The starting design is a 120-residue nanobody modelled against a YlxR domain-containing protein from Cyanophyceae. Its CDR2 runs alongside a target strand, while CDR3 reaches the start of a nearby helix.

Target sequence: MALKLHRRCVSCQSVALRDSFWRIVRVPIAQDHQILGDRDSKQFQIQLDDGIGRSAYLCKNLDCLQIAQKKNRLGRSLRTHIPPEIFDILKARL

Starting design: DVQLVESGGGLVQPGGSLRLSCAASGFTFSDYFMGWFRQAPGKEREFIGSIDPSGGTIFYAVSEKGRFTISRDNSKNTLYLQMNSLRPEDTAVYYCAANRDSNSTEYDYWGQGTLVTVSS

The two are predicted to dock like this:
């Protein structure tokens, strides 16, 4: 089914081919007790474009970027804190 | 009386490693995103990466290419930067910074910096 290659923007909910979006990925990292200090803590790296992990997709435009930042759409979709620098980096691509 | 104090800088040969520490006081460390920055002579300040308040989520600027690792220990109010495979172009003053506002890249508090010199 061609829909396996389609994704949905976290801001406007439009559906399009995967490559038409920015992809933000939450990539798991190996647990390190010194970093987190407990056995159940998970650690993630946020990556742009590449990586293996839970992903969120965002239209390549300012309106969707601003909605995602203001409404925490990436954080809710990825179930993690989103560093604010992500939004400045994506804005600079426009 | 907010303080961020970096330490661990120094002279290191290319290919070497350094671990920087940033000791925090005067604020609730575990409520803040923490970031590492650097500034080489005559260049703009460069963002290295950041780590969320819990230490659960890290973001690195692409230029690092996996050589640097950011971590934090909230029980010690300390932020760390492990730097491996150091190159002469890593020579800079390294700063830690604290940011409470997840919607802004304007950091609230800054350290005074620690000098890292990578030279043979």
């Amino acid at each position: 089914m061609a829909l396996k290659l389609h994704r949905r923007c976290v801001s406007c909910q439009s559906v399009a081919l995967r490559d038409s979006f920015w992809r933000i990925v939450r990539v798991p990292i190996a647990q390190d007790h010194q970093i987190l200090g407990d056995r159940d803590s998970k650690q993630f790296q946020i990556q742009l474009d590449d990586g293996i992990g839970r992903s969120a997709y965002l239209c390549k435009n300012l309106d969707c970027l601003q909605i995602a930042q203001k409404k925490n759409r990436l954080g809710r979709s990825l179930r993690t804190h989103i560093p604010p620098e992500i939004f400045d980096i994506l804005k600079a691509r426009l | 009386d907010v303080q961020l104090v970096e330490s661990g800088g120094g002279l290191v040969q290319p290919g070497g490693s350094l671990r920087l520490s940033c000791a925090a006081s005067g604020f609730t460390f575990s409520d803040y995103f923490m970031g590492w920055f650097r500034q080489a002579p005559g260049k703009e300040r460069e963002f290295i990466g950041s780590i969320d308040p819990s230490g659960g989520t890290i973001f690195y600027a692409v230029s690092e290419k996996g050589r640097f690792t950011i971590s934090r220990d909230n029980s010690k109010n300390t932020l760390y930067l492990q730097m491996n495979s150091l190159r002469p172009e890593d020579t800079a003053v390294y700063y830690c910074a604290a940011n409470r506002d997840s919607n802004s890249t304007e950091y609230d508090y800054w350290g005074q910096g620690t000098l890292v010199t990578v030279s043979s």

Residues are numbered sequentially along each chain, not by an antibody scheme. Binder G56 and I58 pair their backbones with the target strand at F44 and I46, and binder F59 lies against target I46, P83, I86 and I89. Binder F33 and D52 meet target H81, while binder F47 and Y107 meet target E85. All structures and changes in binding described here are computed predictions, not measurements.

The first design carries F33Y/S102D. Binder F33 rests on target H81, and binder S102 grazes target I82 and P84. Predicted binding after these edits deteriorates sharply. No reliable pose emerges, so neither the added hydroxyl nor the new charge can be singled out. The starting sequence remains the working design.

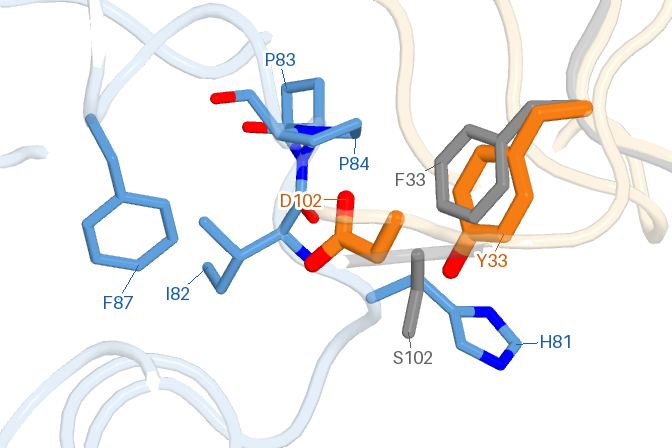
F33Y/S102D overlaid on the earlier pose near target H81, I82 and P84, with old side chains gray, new ones orange and target residues blue. These views use one predicted model apiece and draw its polar contacts as dashes; the text follows the consensus of the predictions, so the two can differ.

Next, S54Q/G55E alters CDR2, where S54 has no lasting target contact and the G55 backbone hydrogen-bonds to target Q43. The prediction for binding: greatly reduced. The binder cannot be placed with confidence. The turn may need glycine's backbone freedom, although either edit could be responsible.

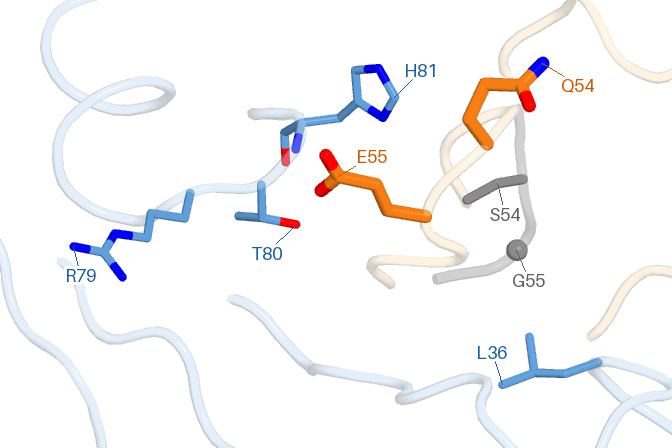
S54Q/G55E overlaid on the earlier pose near target L36, R79, T80 and H81.

I58V/T105L changes the strand-pairing I58 along with T105, which lies against target P84 and E85 and hydrogen-bonds to target D88. Here the pair lowers predicted binding steeply. No dependable pose results. Leucine lacks threonine's hydrogen-bonding hydroxyl, a plausible cost, but valine may also contribute.

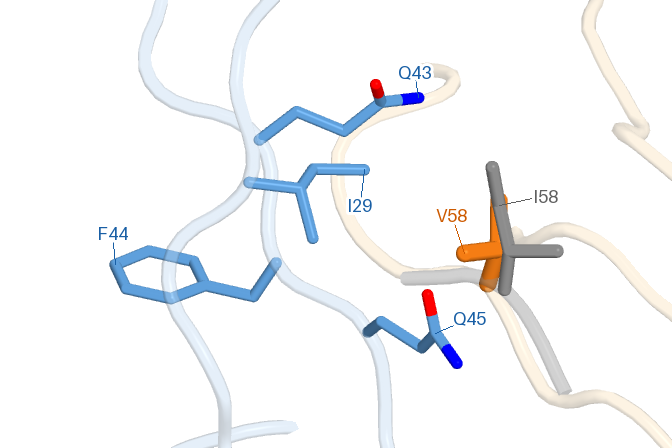
I58V beside target I29, Q43, F44 and Q45.

I58M alone replaces the isoleucine whose backbone bonds to target F44 and I46. With this edit, modelled binding gets better. Methionine preserves the pairing and adds contact with target Q43, probably through its longer, flexible side chain. Binder P53 also settles against target H81, and binder T105 against target D88. I58M is carried forward.

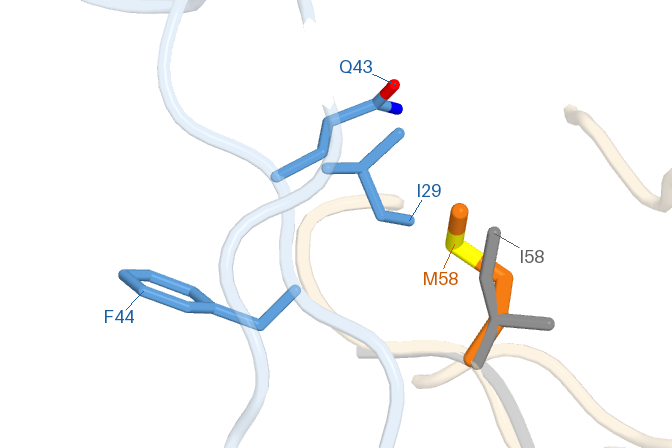
I58M beside target I29, Q43 and F44.

T57I/T105S replaces two threonines. Binder T57 touches target I46 and hydrogen-bonds to target T80; binder T105 contacts target P84, E85 and D88. Judged against the working design, the variant's predicted hold is firmer. The new I57 lies on target F44 and I46, and the serine keeps the bond to target D88. Added nonpolar contact may outweigh the losses, which include binder D52's bond to target H81 and some packing by binder F33. Both edits are kept, with their separate contributions unknown.

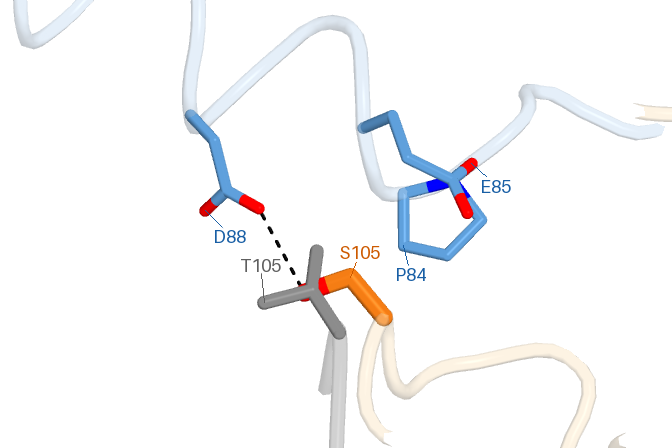
T105S beside target P84, E85 and D88.

I57E/S102N changes the isoleucine on target F44 and I46 and a serine that brushes target H81, I82 and P84. Computed binding deteriorates severely. There is no trustworthy pose, though a carboxylate would presumably be costly to bury against that nonpolar patch.

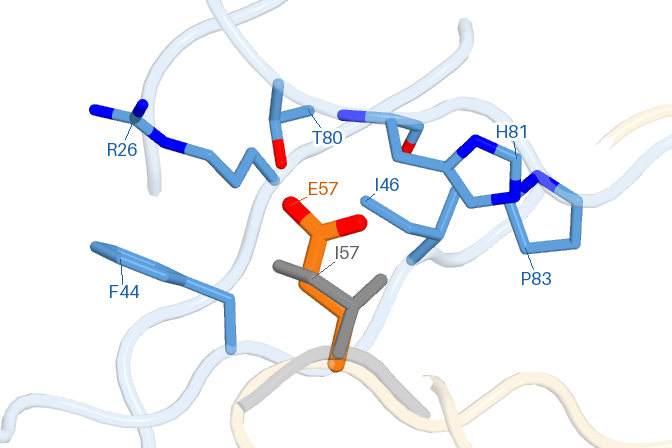
I57E overlaid on the earlier pose near target F44, I46, T80 and P83.

S104L replaces a CDR3 serine that only skims target P84. Expected binding after the edit: much reduced. Leucine likewise makes little contact. Binder I57 gains target P83 while binder M58 loses target Q43, shifts that do not explain so large a drop.

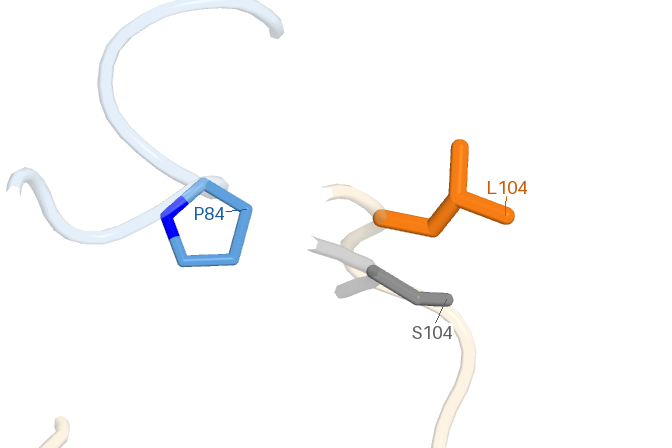
S104L beside target P84.

G55L/I57L edits the glycine bonded to target Q43 and the isoleucine on target F44 and I46. Here the two leucines lower predicted binding greatly. Binder L57 keeps both partners and adds target H81, but binder L55 and M58 both lose target Q43. A disturbed glycine turn is one possible cause.

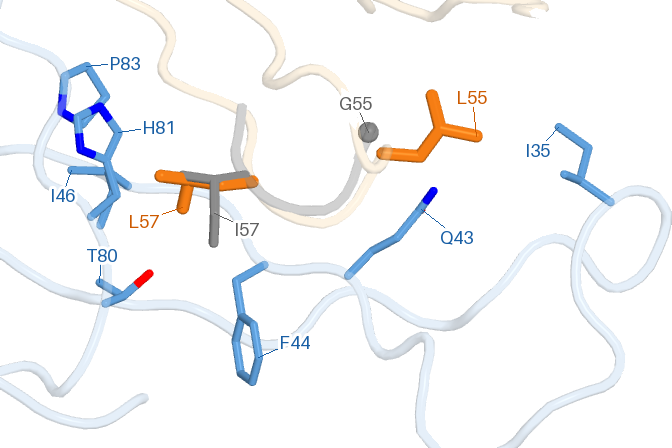
G55L/I57L near target Q43, F44, I46 and H81.

S105N replaces the serine that rests on target P84 and E85 and bonds to target D88. With asparagine, modelled binding gets far worse. The same contacts persist, so they offer no explanation; the larger amide may simply fit less comfortably.

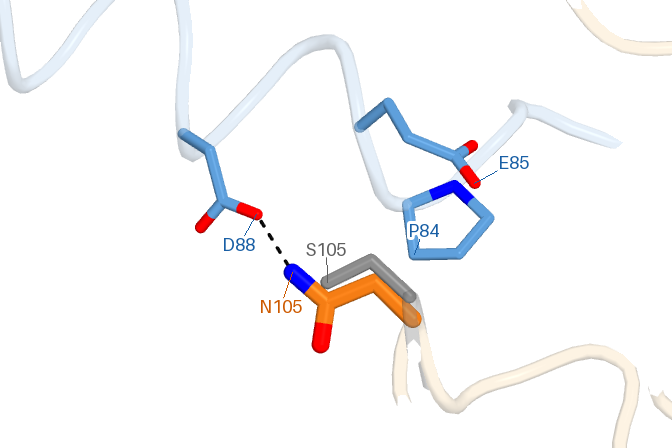
S105N beside target P84, E85 and D88.

F33Y/F59Y adds hydroxyls to two binder rings, the first on target H81 and the second among target I46, P83, E85, I86 and I89. Against the working design, the predicted hold is much looser. Binder Y33 now scarcely reaches target H81, while binder Y59 keeps its neighbours. Placing a hydroxyl in that largely nonpolar site may add a penalty.

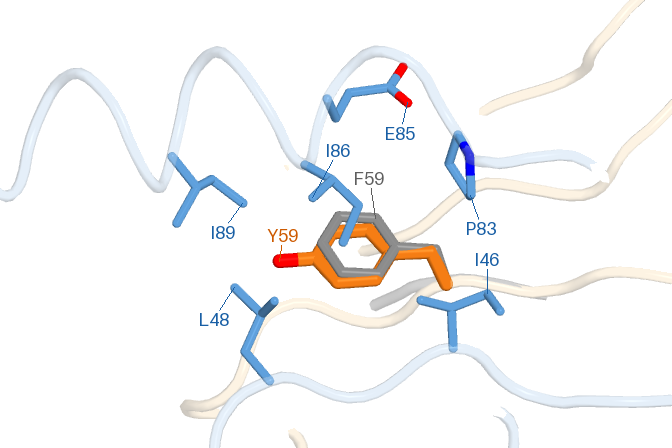
F59Y among target I46, L48, P83, E85, I86 and I89.

S50Y/I57S enlarges a serine that lightly touches target P83 and E85, and shrinks the isoleucine on target F44 and I46. Predicted binding after these edits deteriorates sharply. No convincing pose is found. Tyrosine may crowd the interface, serine may leave the nonpolar patch uncovered, or both.

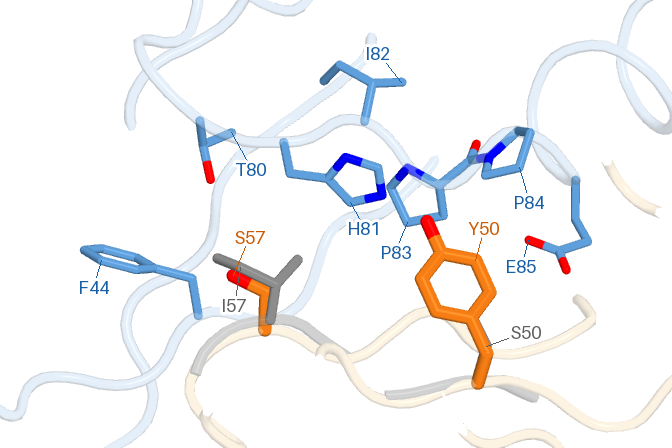
S50Y/I57S overlaid on the earlier pose near target F44, H81, P83 and E85.

S102V alters the CDR3 serine at the fringe of target H81, I82 and P84. Computed binding after the edit: greatly reduced. Valine only grazes target P84, and binder D52 regains its bond to target H81. The contacts do not account for the loss; perhaps a branched side chain suits the loop poorly.

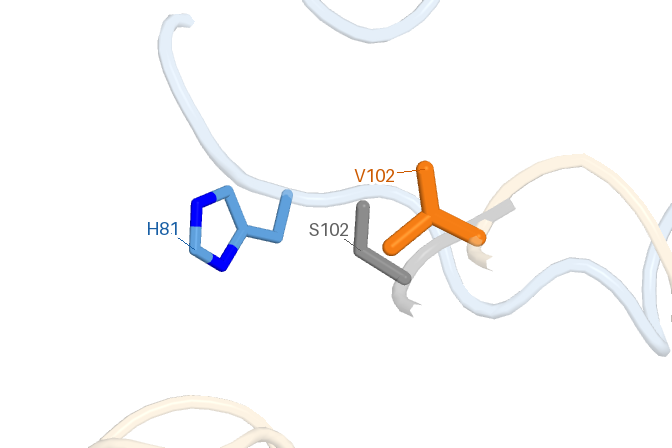
S102V beside target H81.

F33Y/N103G changes the ring on target H81 and an asparagine that now just brushes target P84. Here the pair lowers predicted binding. Both contacts survive, leaving the cause unclear, although glycine could make CDR3 more mobile.

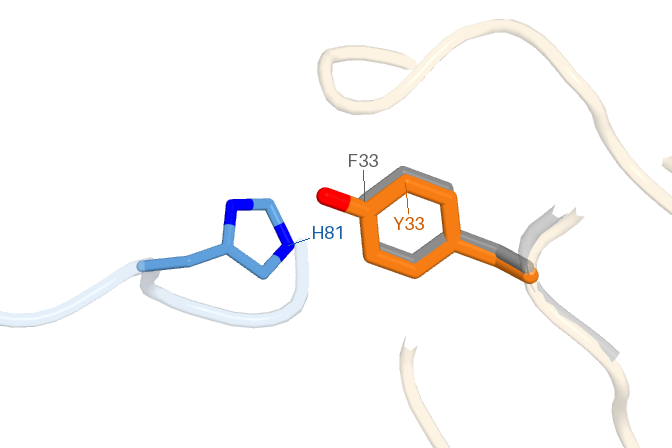
F33Y beside target H81.

M58T/N99R edits both CDR2 and CDR3. Binder M58 pairs with the target strand and touches target Q43, whereas binder N99 has no consistent target partner. With these edits, modelled binding gets better. Threonine maintains the pairing, and arginine lies on target P84 and forms a salt bridge with target E85. The backbone of binder S102 also bonds to target H81. The new charge pair plausibly offsets lost contacts with target Q43 and between binder I57 and target F44, though neither edit is tested alone. Both join the working design.

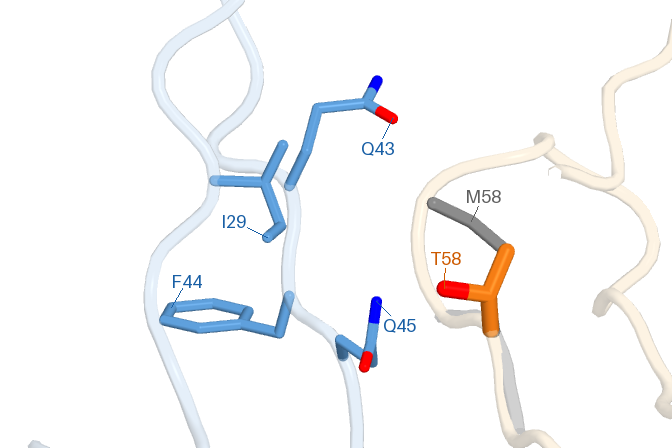
M58T beside target I29, Q43, F44 and Q45.

S50T adds a methyl group to the serine that scarcely reaches target P83 and E85. Judged against the working design, the predicted hold is firmer. Threonine sits against both residues, and binder I57 gains contact with target F44 and P83. The methyl probably fills a small gap, and S50T is carried forward.

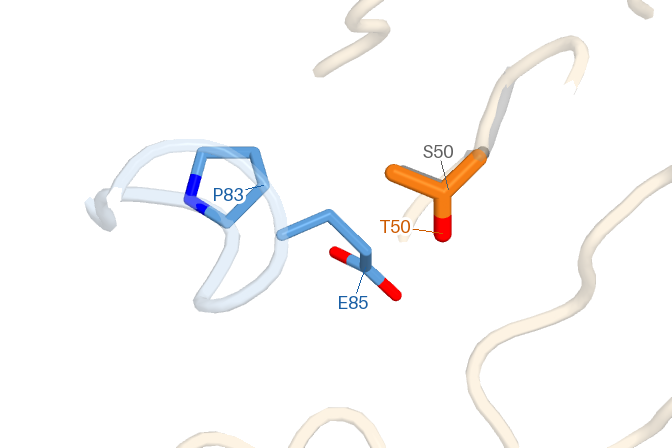
S50T beside target P83 and E85.

N103Y/S105H replaces an asparagine skimming target Q69, H81 and P84, and the serine that rests on target P84 and E85 and bonds to target D88. Predicted binding deteriorates severely. Tyrosine gains no firm contact, while histidine still bonds to target D88 but leaves target P84. The rings may be too bulky for this loop's position against the helix.

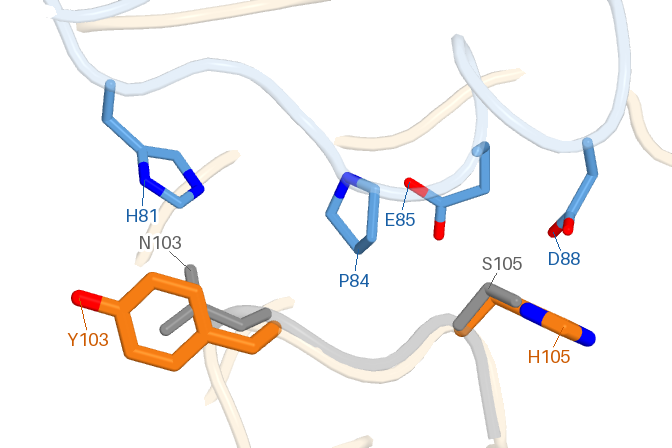
N103Y/S105H near target H81, P84, E85 and D88.

F59V/S105G trims the ring nestled among target I46, L48, P83, E85, I86 and I89, and removes the hydroxyl bonded to target D88. Expected binding after the edits: much reduced. The binder adopts a different pose, with valine on target I46, H81 and P83 and glycine hardly meeting target P84. Losing both grips on the helix probably allows the shift.

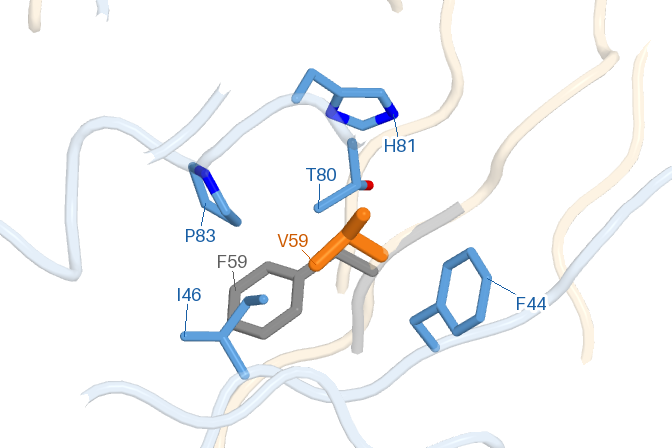
F59V with the old binder overlaid on the new pose, near target I46, H81 and P83.

F33H/G55S changes the ring on target H81 and a glycine now only grazing target Q43. Here the edits lower predicted binding. Neither new residue holds a target contact, binder G56 loses its backbone bond to target F44, and binder I57 leaves target P83. Weaker ring packing and a distorted turn could each contribute.

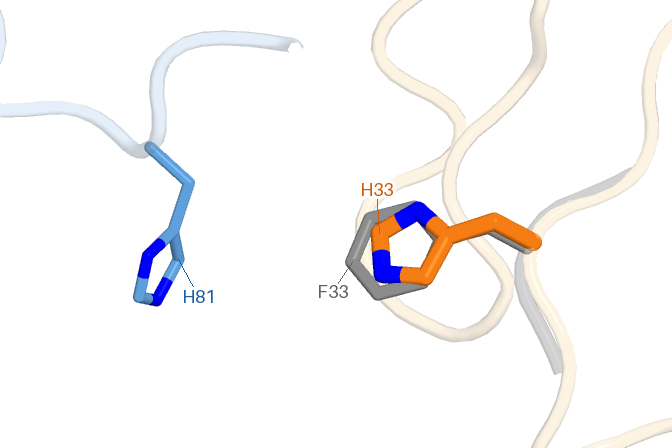
F33H beside target H81.

The best design overall is the one obtained on adding S50T. It differs from the start by S50T/T57I/I58T/N99R/T105S and is predicted to bind far better, with a confidently modelled interface.

Final design: DVQLVESGGGLVQPGGSLRLSCAASGFTFSDYFMGWFRQAPGKEREFIGTIDPSGGITFYAVSEKGRFTISRDNSKNTLYLQMNSLRPEDTAVYYCAARRDSNSSEYDYWGQGTLVTVSS

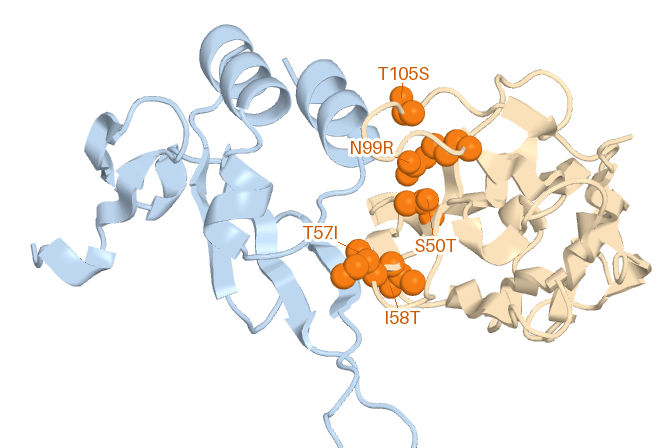
The final complex, with the target pale blue, the binder pale orange and side chains that differ from the start as orange spheres.

The predictions favor a binder that pairs its backbone at positions 56 and 58 with target F44 and I46, a pairing that isoleucine, methionine and threonine at 58 all support. Beside it, they favor binder I57 and F59 on the nonpolar surface between the target's strand and helix, a compact T50 against target P83, and binder F33 on target H81. The acidic helix suits polar partners: binder R99 and Y107 for target E85, and a small hydrogen-bonding serine at binder position 105 for target D88.

They disfavor leucine at binder position 104, valine at 102 and asparagine at 105, each tested alone. Paired edits suggest, less directly, avoiding replacement of binder G55, F33 or F59, glutamate or serine at 57, and bulky side chains at 50 or 105.